Side-chain swaps in a nanobody against a metallo-beta-lactamase-like C-terminal domain

The target is a bacterial metallo-beta-lactamase-like C-terminal domain-containing protein.

Target sequence: MLPSHGLPFMGLHTRIDDLKAHHAERLDKTLQACAQPATAVQVLKVLFTRPLDAHQLGFATGETLAHLHHLMKLGRVVRTLEEDGVWRYRRA

Starting nanobody, numbered sequentially: EVQLVESGGGLVQPGRSLTLSCAASGFALRTYLTGWYRQAPGKQRELVAAIVREMIFYADSVKGRFTISRDNAKNSIYLQMNSLRPEDTALYYCAAFSSRELEMYWGQGTQVTVSS

Here is the predicted structure of the unmutated complex.
């Protein structure tokens, strides 16, 4: 006998909720990667753990920078240009 | 199914303008990293412009001449190309990247030819 109290099936809402949770998780991972001063490449490697081809890497780099700049806008991350000419990002 | 369809390519004279369009179906374009690539004969496919979250990126060779935009209601992105030069001649691809699935989606491409 099928249950008389079926829960609503919200397939589309579940996908939207999963995408929102994924975005929040990636922002949190970005912040954690900056616990010590980190270059954008070091943060990217925390966010993307599988090998990426050249075109995917372009978008992944852009997303990494977008997360870092978002956290800087919120005051959660600061960056410094170090003597080697490379920006490093760190939790504020 | 994820699909991207480009349009608006053609043959134009140097100094003229074109607008490329890319319509997406099967997903909400605003939830992806999106942009335009191009490939000239004998060259590698290169990024032209991208919308990544709240940031916009341009290749140096097109900065100041090209403008990328997105219309979420039409689920589309556009590339406004001004002051076209012969070196802009290429097959232009719309692209989307899912950082969750690590998947790259490409359109079929639209040809832009800039010649006298």
């Amino acid at each position: 006998m099928l249950p008389s109290h079926g829960l609503p099936f919200m397939g589309l809402h579940t996908r939207i909720d999963d995408l929102k949770a994924h975005h929040a998780e990636r922002l949190d991972k970005t912040l954690q990667a900056c616990a010590q001063p980190a270059t954008a490449v070091q943060v990217l490697k925390v966010l993307f753990t599988r090998p990426l081809d050249a075109h995917q890497l372009g978008f992944a780099t852009g997303e990494t920078l977008a997360h870092l700049h978002h956290l800087m806008k919120l005051g959660r991350v600061v960056r410094t240009l170090e003597e080697d000419g490379v920006w490093r990002y760190r939790r504020a | 199914e994820v699909q991207l369809v480009e349009s608006g390519g053609g043959l134009v004279q140097p100094g003229r303008s074109l607008t490329l369009s890319c319509a997406a179906s099967g997903f909400a374009l605003r939830t992806y990293l999106t942009g335009w690539y191009r490939q000239a004969p004998g060259k590698q496919r290169e990024l032209v412009a991208a919308i990544v979250r709240e940031m916009i990126f341009y290749a140096d060779s097109v900065k100041g001449r090209f403008t990328i935009s997105r219309d979420n209601a039409k689920n589309s992105i556009y590339l406004q190309m001004n002051s076209l030069r012969p070196e802009d001649t290429a097959l232009y691809y719309c692209a989307a990247f899912s950082s969750r699935e690590l998947e790259m989606y490409w359109g079929q491409g639209t040809q832009v030819t800039v010649s006298s």

All structures and binding outcomes here are computational estimates, and none has been measured.

Trial 1 makes the swap G35Q in the binder's CDR1, and predicted affinity is lower. G35 lies at the edge of target F59, and the glutamine variant cannot be placed reliably on the target. There may be too little room here for a long side chain.

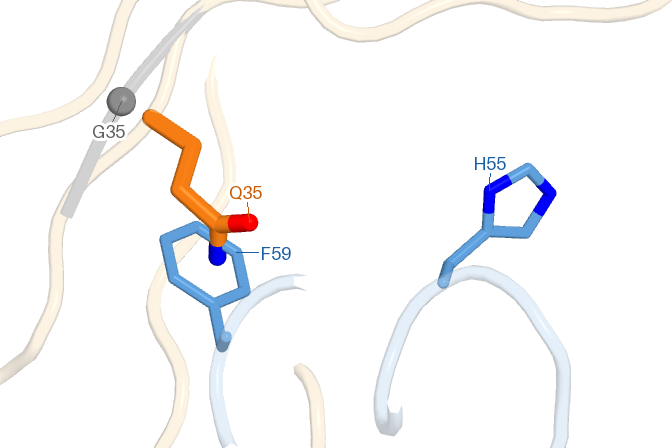
G35Q laid onto the earlier pose near target H55 and F59, with the old residue gray, the new one orange and target residues blue. Dashes in these pictures mark polar contacts in a single prediction; the text counts only contacts that most of the models share.

Trial 2 pairs M55R in CDR2 with L102Y in CDR3 and is predicted to be neutral, so the parent sequence stays. R55 keeps methionine's contacts with target A66 and H69 but loses L65. Y102, like leucine, rests against target F48, R50 and L52, and adds a hydrogen bond to the T49 backbone. The loss and gain may cancel.

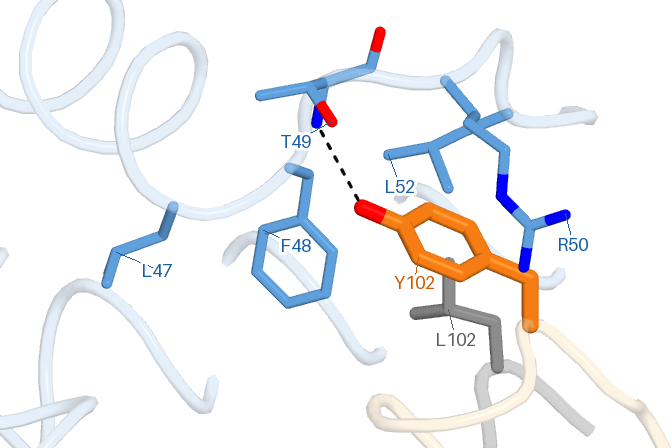
L102Y beside target F48, T49, R50 and L52.

Trial 3, R100H in CDR3, leaves predicted affinity about the same. Both side chains lie against target H22, and histidine also hydrogen-bonds to it, with no evident benefit. R100 stays.

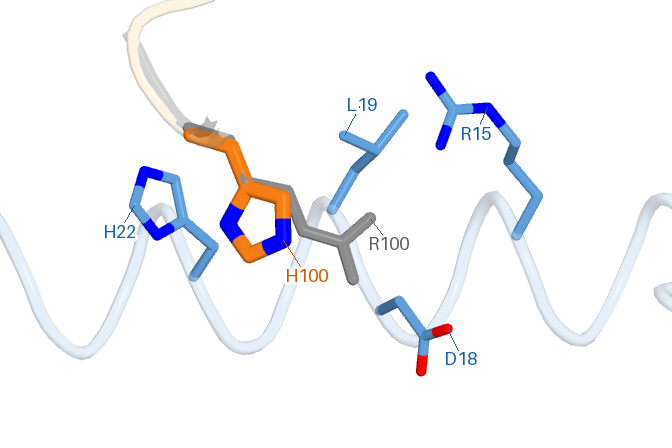
R100H near target D18, L19 and H22.

Trial 4 combines L33G in CDR1 with M55L and is predicted to be neutral. Glycine gives up leucine's contacts with target F59 and E63, and the binder sits differently, with L55 against target A40, V41, T61 and L65. A similar outcome can thus hide a different pose. Neither swap is kept.

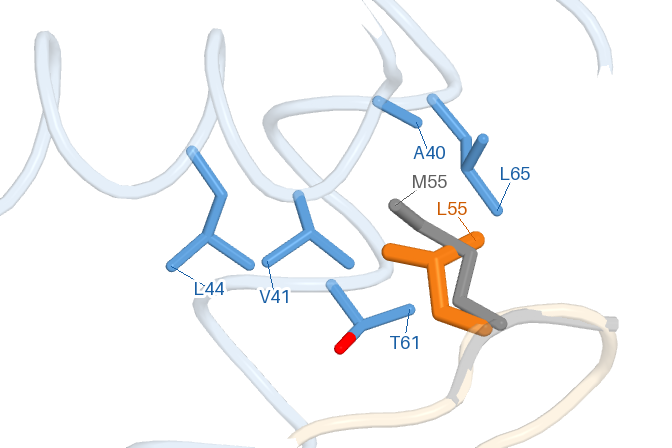
M55L near target A40, V41, T61 and L65, with the old binder laid onto the new pose.

Trial 5 introduces E101T in CDR3, and predicted affinity is higher. Glutamate forms a salt bridge with target R15, whereas threonine only grazes target R50, so the contacts do not explain the gain. E101T enters the parent sequence.

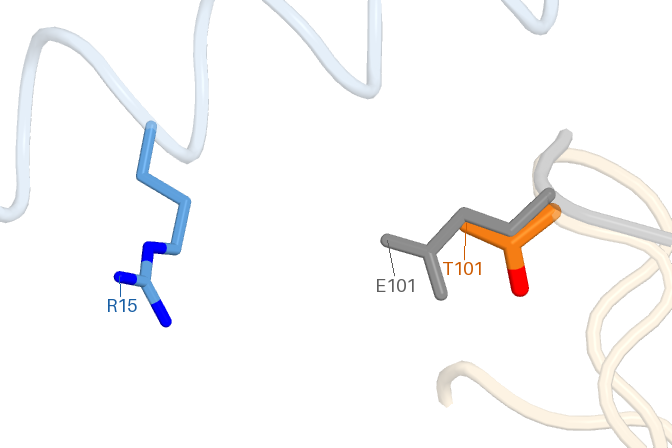
E101T with target R15.

Trial 6, F97L with L102S in CDR3, is predicted to be strongly deleterious. In the parent sequence, F97 covers target Q56 and F59, while L102 lies along the target's F48 to L52 loop. The variant has no dependable pose. Shrinking both side chains probably removes too much hydrophobic surface, though their shares cannot be separated.

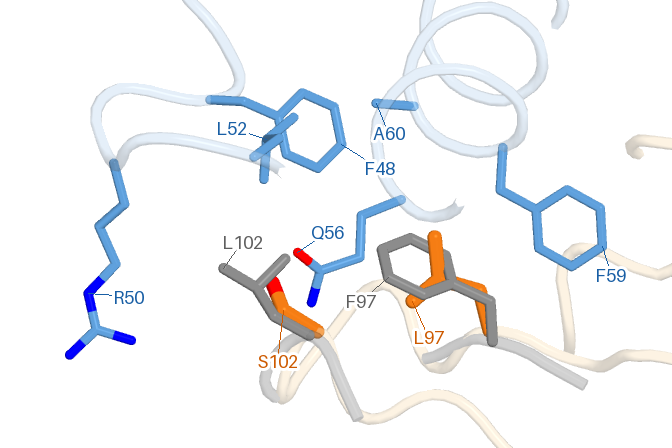
F97L and L102S among target F48, R50, L52, Q56 and F59.

Trial 7 puts T34V and G35N into CDR1, and predicted affinity is much lower. Both original residues only brush target F59, and the variant's placement is uncertain. This fits the crowding suspected in trial 1, although T34V may contribute.

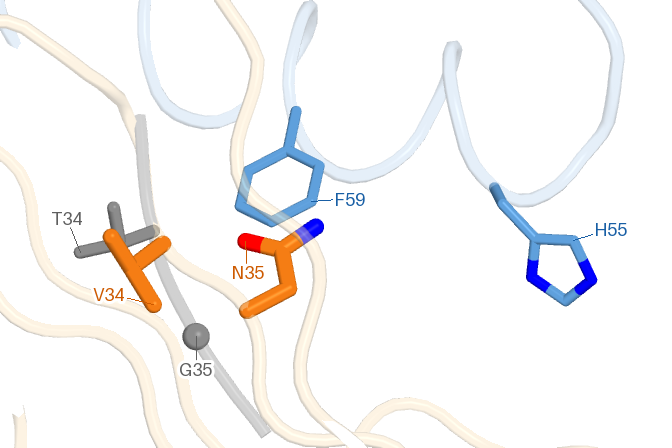
T34V and G35N laid onto the earlier pose near target H55 and F59.

Trial 8 joins R53I in CDR2 with L102Y and is predicted to be beneficial. Position 53 trades a salt bridge to target E63 and contact with A66 for packing against target H67. Y102 again bonds to the target T49 backbone, and binder S99 gains a hydrogen bond to target H22. The neutral trial 2 hints that isoleucine matters, but neither swap is tested alone. Both are carried forward.

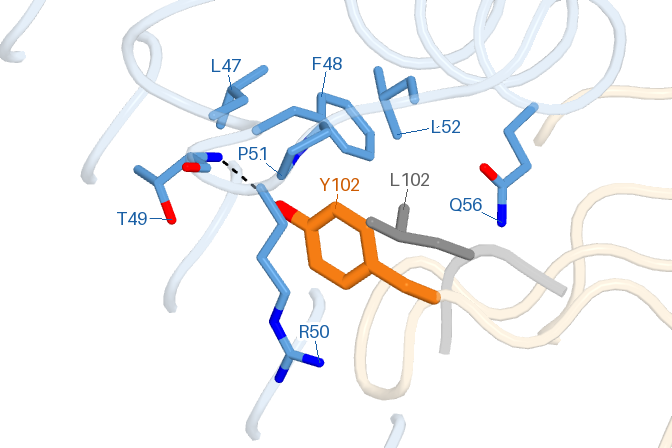
L102Y along target L47 to L52, with Q56.

Trial 9 brings L33D and M55E, and predicted affinity rises. E55 stays against target A66 and H69 and adds a hydrogen bond to the histidine, a natural partner for a carboxylate. D33 keeps contact with target F59 but also sits close to target E63, where like charges should repel. The new bond may outweigh that cost. Both swaps join the parent sequence.

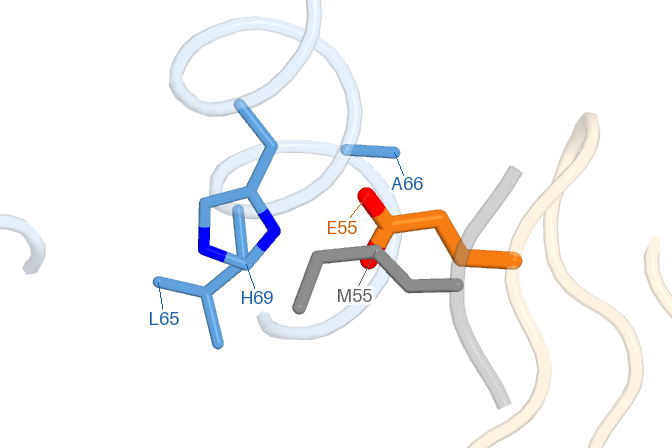
M55E beside target L65, A66 and H69.

Trial 10 tests G35T with S99E in CDR3, and predicted affinity falls sharply. Serine hydrogen-bonds to target H22 and E63, while glutamate keeps only the H22 bond and brings another negative charge up to E63. T35 still scarcely meets target F59, but nearby contacts shift, and binder D33 loses target F59 and E63. Repulsion and crowding are both plausible causes.

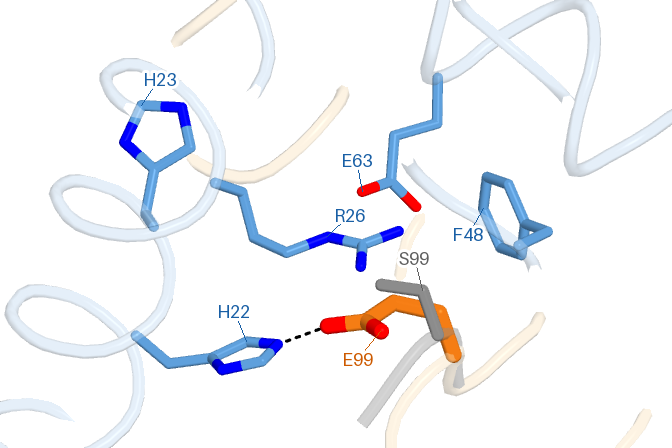
S99E among target H22, F48 and E63.

Trial 11, D33K with I53R, is predicted to be strongly deleterious. K33 replaces the like-charge pairing with a salt bridge to target E63, and R53 hydrogen-bonds to target H23 and H67. However, the packing that I53 now makes against target E63 and A66 disappears, and binder M104 loses target Q56. The new polar bonds may not repay the cost of taking two long, charged side chains out of water.

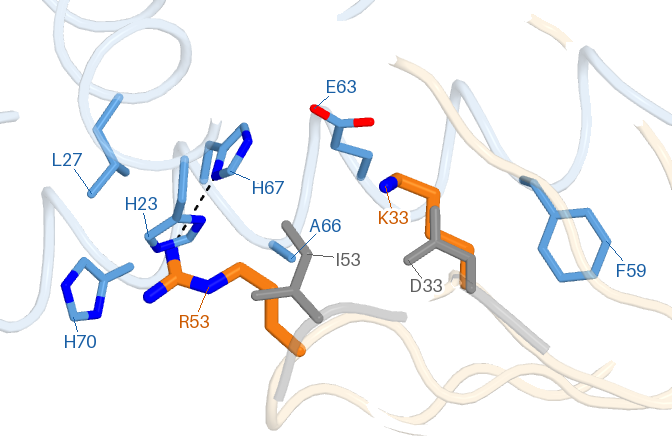
D33K and I53R with target H23, F59, E63, A66 and H67.

Trial 12 combines A28W in CDR1 with A95D in CDR3, and predicted affinity is essentially unchanged. Alanine 28 hardly reaches target L12, whereas tryptophan lies against L12 and P8 and bonds to the P8 backbone. D95 retains contact with target F59. Elsewhere, binder R45 gains a hydrogen bond to target H55, but binder Y37 and Y102 lose their bonds to the target H55 and T49 backbones. The changes appear to balance, and neither swap is kept.

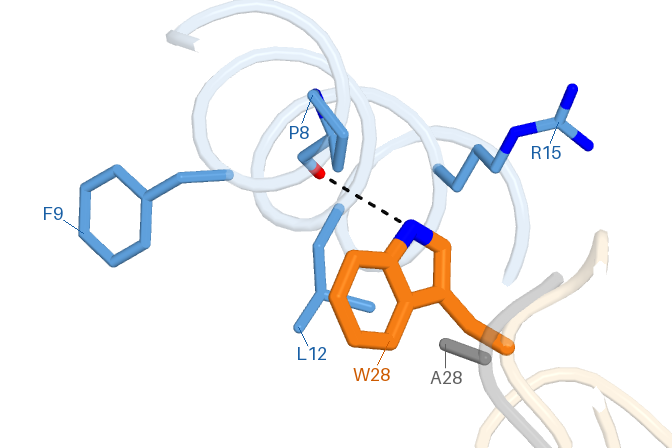
A28W near target P8, F9 and L12.

Trial 13 makes R30K in CDR1 and V52T in CDR2, and predicted affinity is lower. Position 30 remains at the fringe of target I16 and L19. Valine sits against target G62 and E63, but the more polar threonine only skims E63 and A66, and binder F57 loses target L65. Looser packing on this helix is a likely cause, though R30K cannot be excluded.

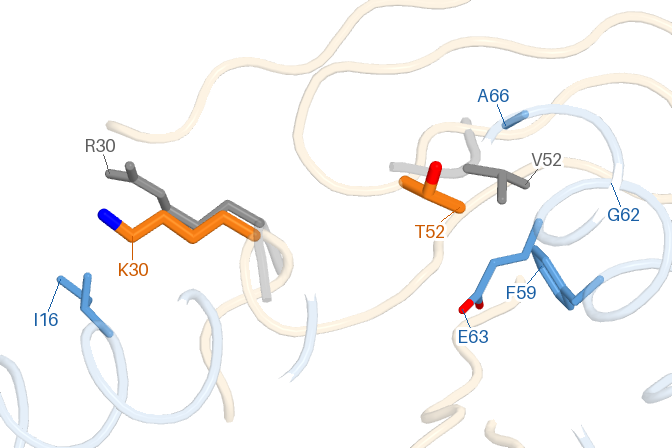
R30K and V52T with target I16, G62, E63 and A66.

Trial 14, T31D in CDR1 with S99T, is predicted to be deleterious. T99 contacts target F48 and E63 but lacks serine's hydrogen bonds to target H22 and E63, perhaps because the extra methyl misaligns its hydroxyl. D31 also gives up faint contacts with the hydrophobic target residues L12 and I16.

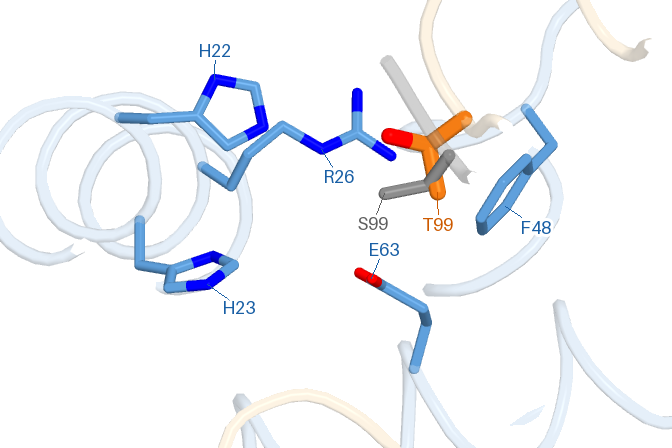
S99T near target H22, F48 and E63.

Trial 15 pairs G35P with F57Q in CDR2 and gives much lower predicted affinity. Proline presses against target F59, while binder Y37 loses its hold on target H55. Glutamine replaces aromatic packing against target G62 and L65 with a hydrogen bond to the G62 backbone. A distorted strand, lost hydrophobic cover or both could be responsible.

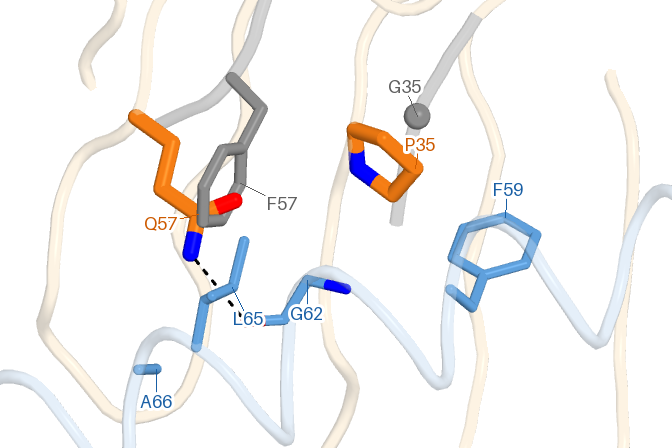
G35P and F57Q beside target F59, G62 and L65.

Trial 16 tries D33K with T34Y, and the pair is predicted to be strongly deleterious. Lysine again forms a salt bridge with target E63, and Y34, like threonine, has little contact with target F59. These contacts do not account for the drop. Both D33K variants fare badly, but each carries a second swap.

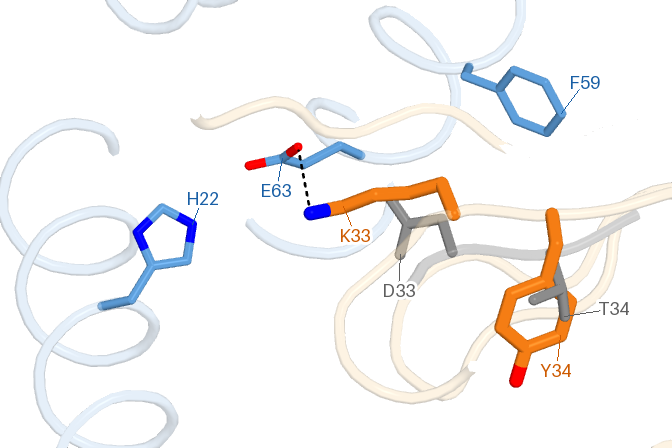
D33K and T34Y near target H22, F59 and E63.

Trial 17 makes Y102E alone, and predicted affinity is lower. Glutamate keeps the main-chain hydrogen bond to target Q56 and gains a salt bridge with target R50, but loses the contacts with F48 and L52 and the bond to T49. This target loop seems to reward broad hydrophobic contact more than charge pairing.

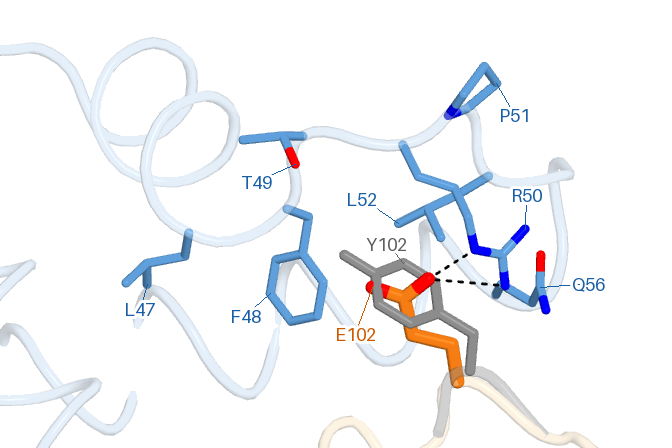
Y102E with target F48, T49, R50, L52 and Q56.

The best design is the parent sequence left by trial 9, carrying L33D, R53I, M55E, E101T and L102Y. Its predicted affinity is much higher than that of the starting nanobody, and its interface is modelled with confidence.

Final sequence: EVQLVESGGGLVQPGRSLTLSCAASGFALRTYDTGWYRQAPGKQRELVAAIVIEEIFYADSVKGRFTISRDNAKNSIYLQMNSLRPEDTALYYCAAFSSRTYEMYWGQGTQVTVSS

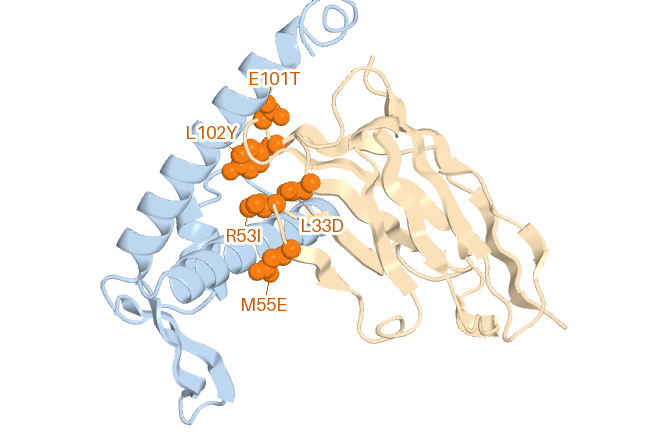
The final complex, with the target pale blue, the binder pale orange and side chains that differ from the start as orange spheres.

The predictions favor a binder that surrounds target H55, Q56 and F59 with mostly aromatic and hydrophobic side chains, here Y37, F97, M104 and W106. They favor tyrosine or leucine at binder position 102 for the target's F48 to L52 loop. Along the target helix from G62 to H69, the preferred binder has nonpolar V52, I53 and F57, with E55 hydrogen-bonding to target H69. Serine suits binder position 99, where it bridges target H22 and E63. Threonine is preferred to glutamate at 101, while D33 is supported only together with E55.

The predictions argue against replacing binder G35, putting lysine at 33, enlarging S99, or trading the hydrophobic contacts at 52, 57 and 102 for polar ones, although much of that evidence comes from paired swaps. A salt bridge alone is a poor guide on this surface: the variants that gain one to target E63 or R50 all have lower predicted affinity.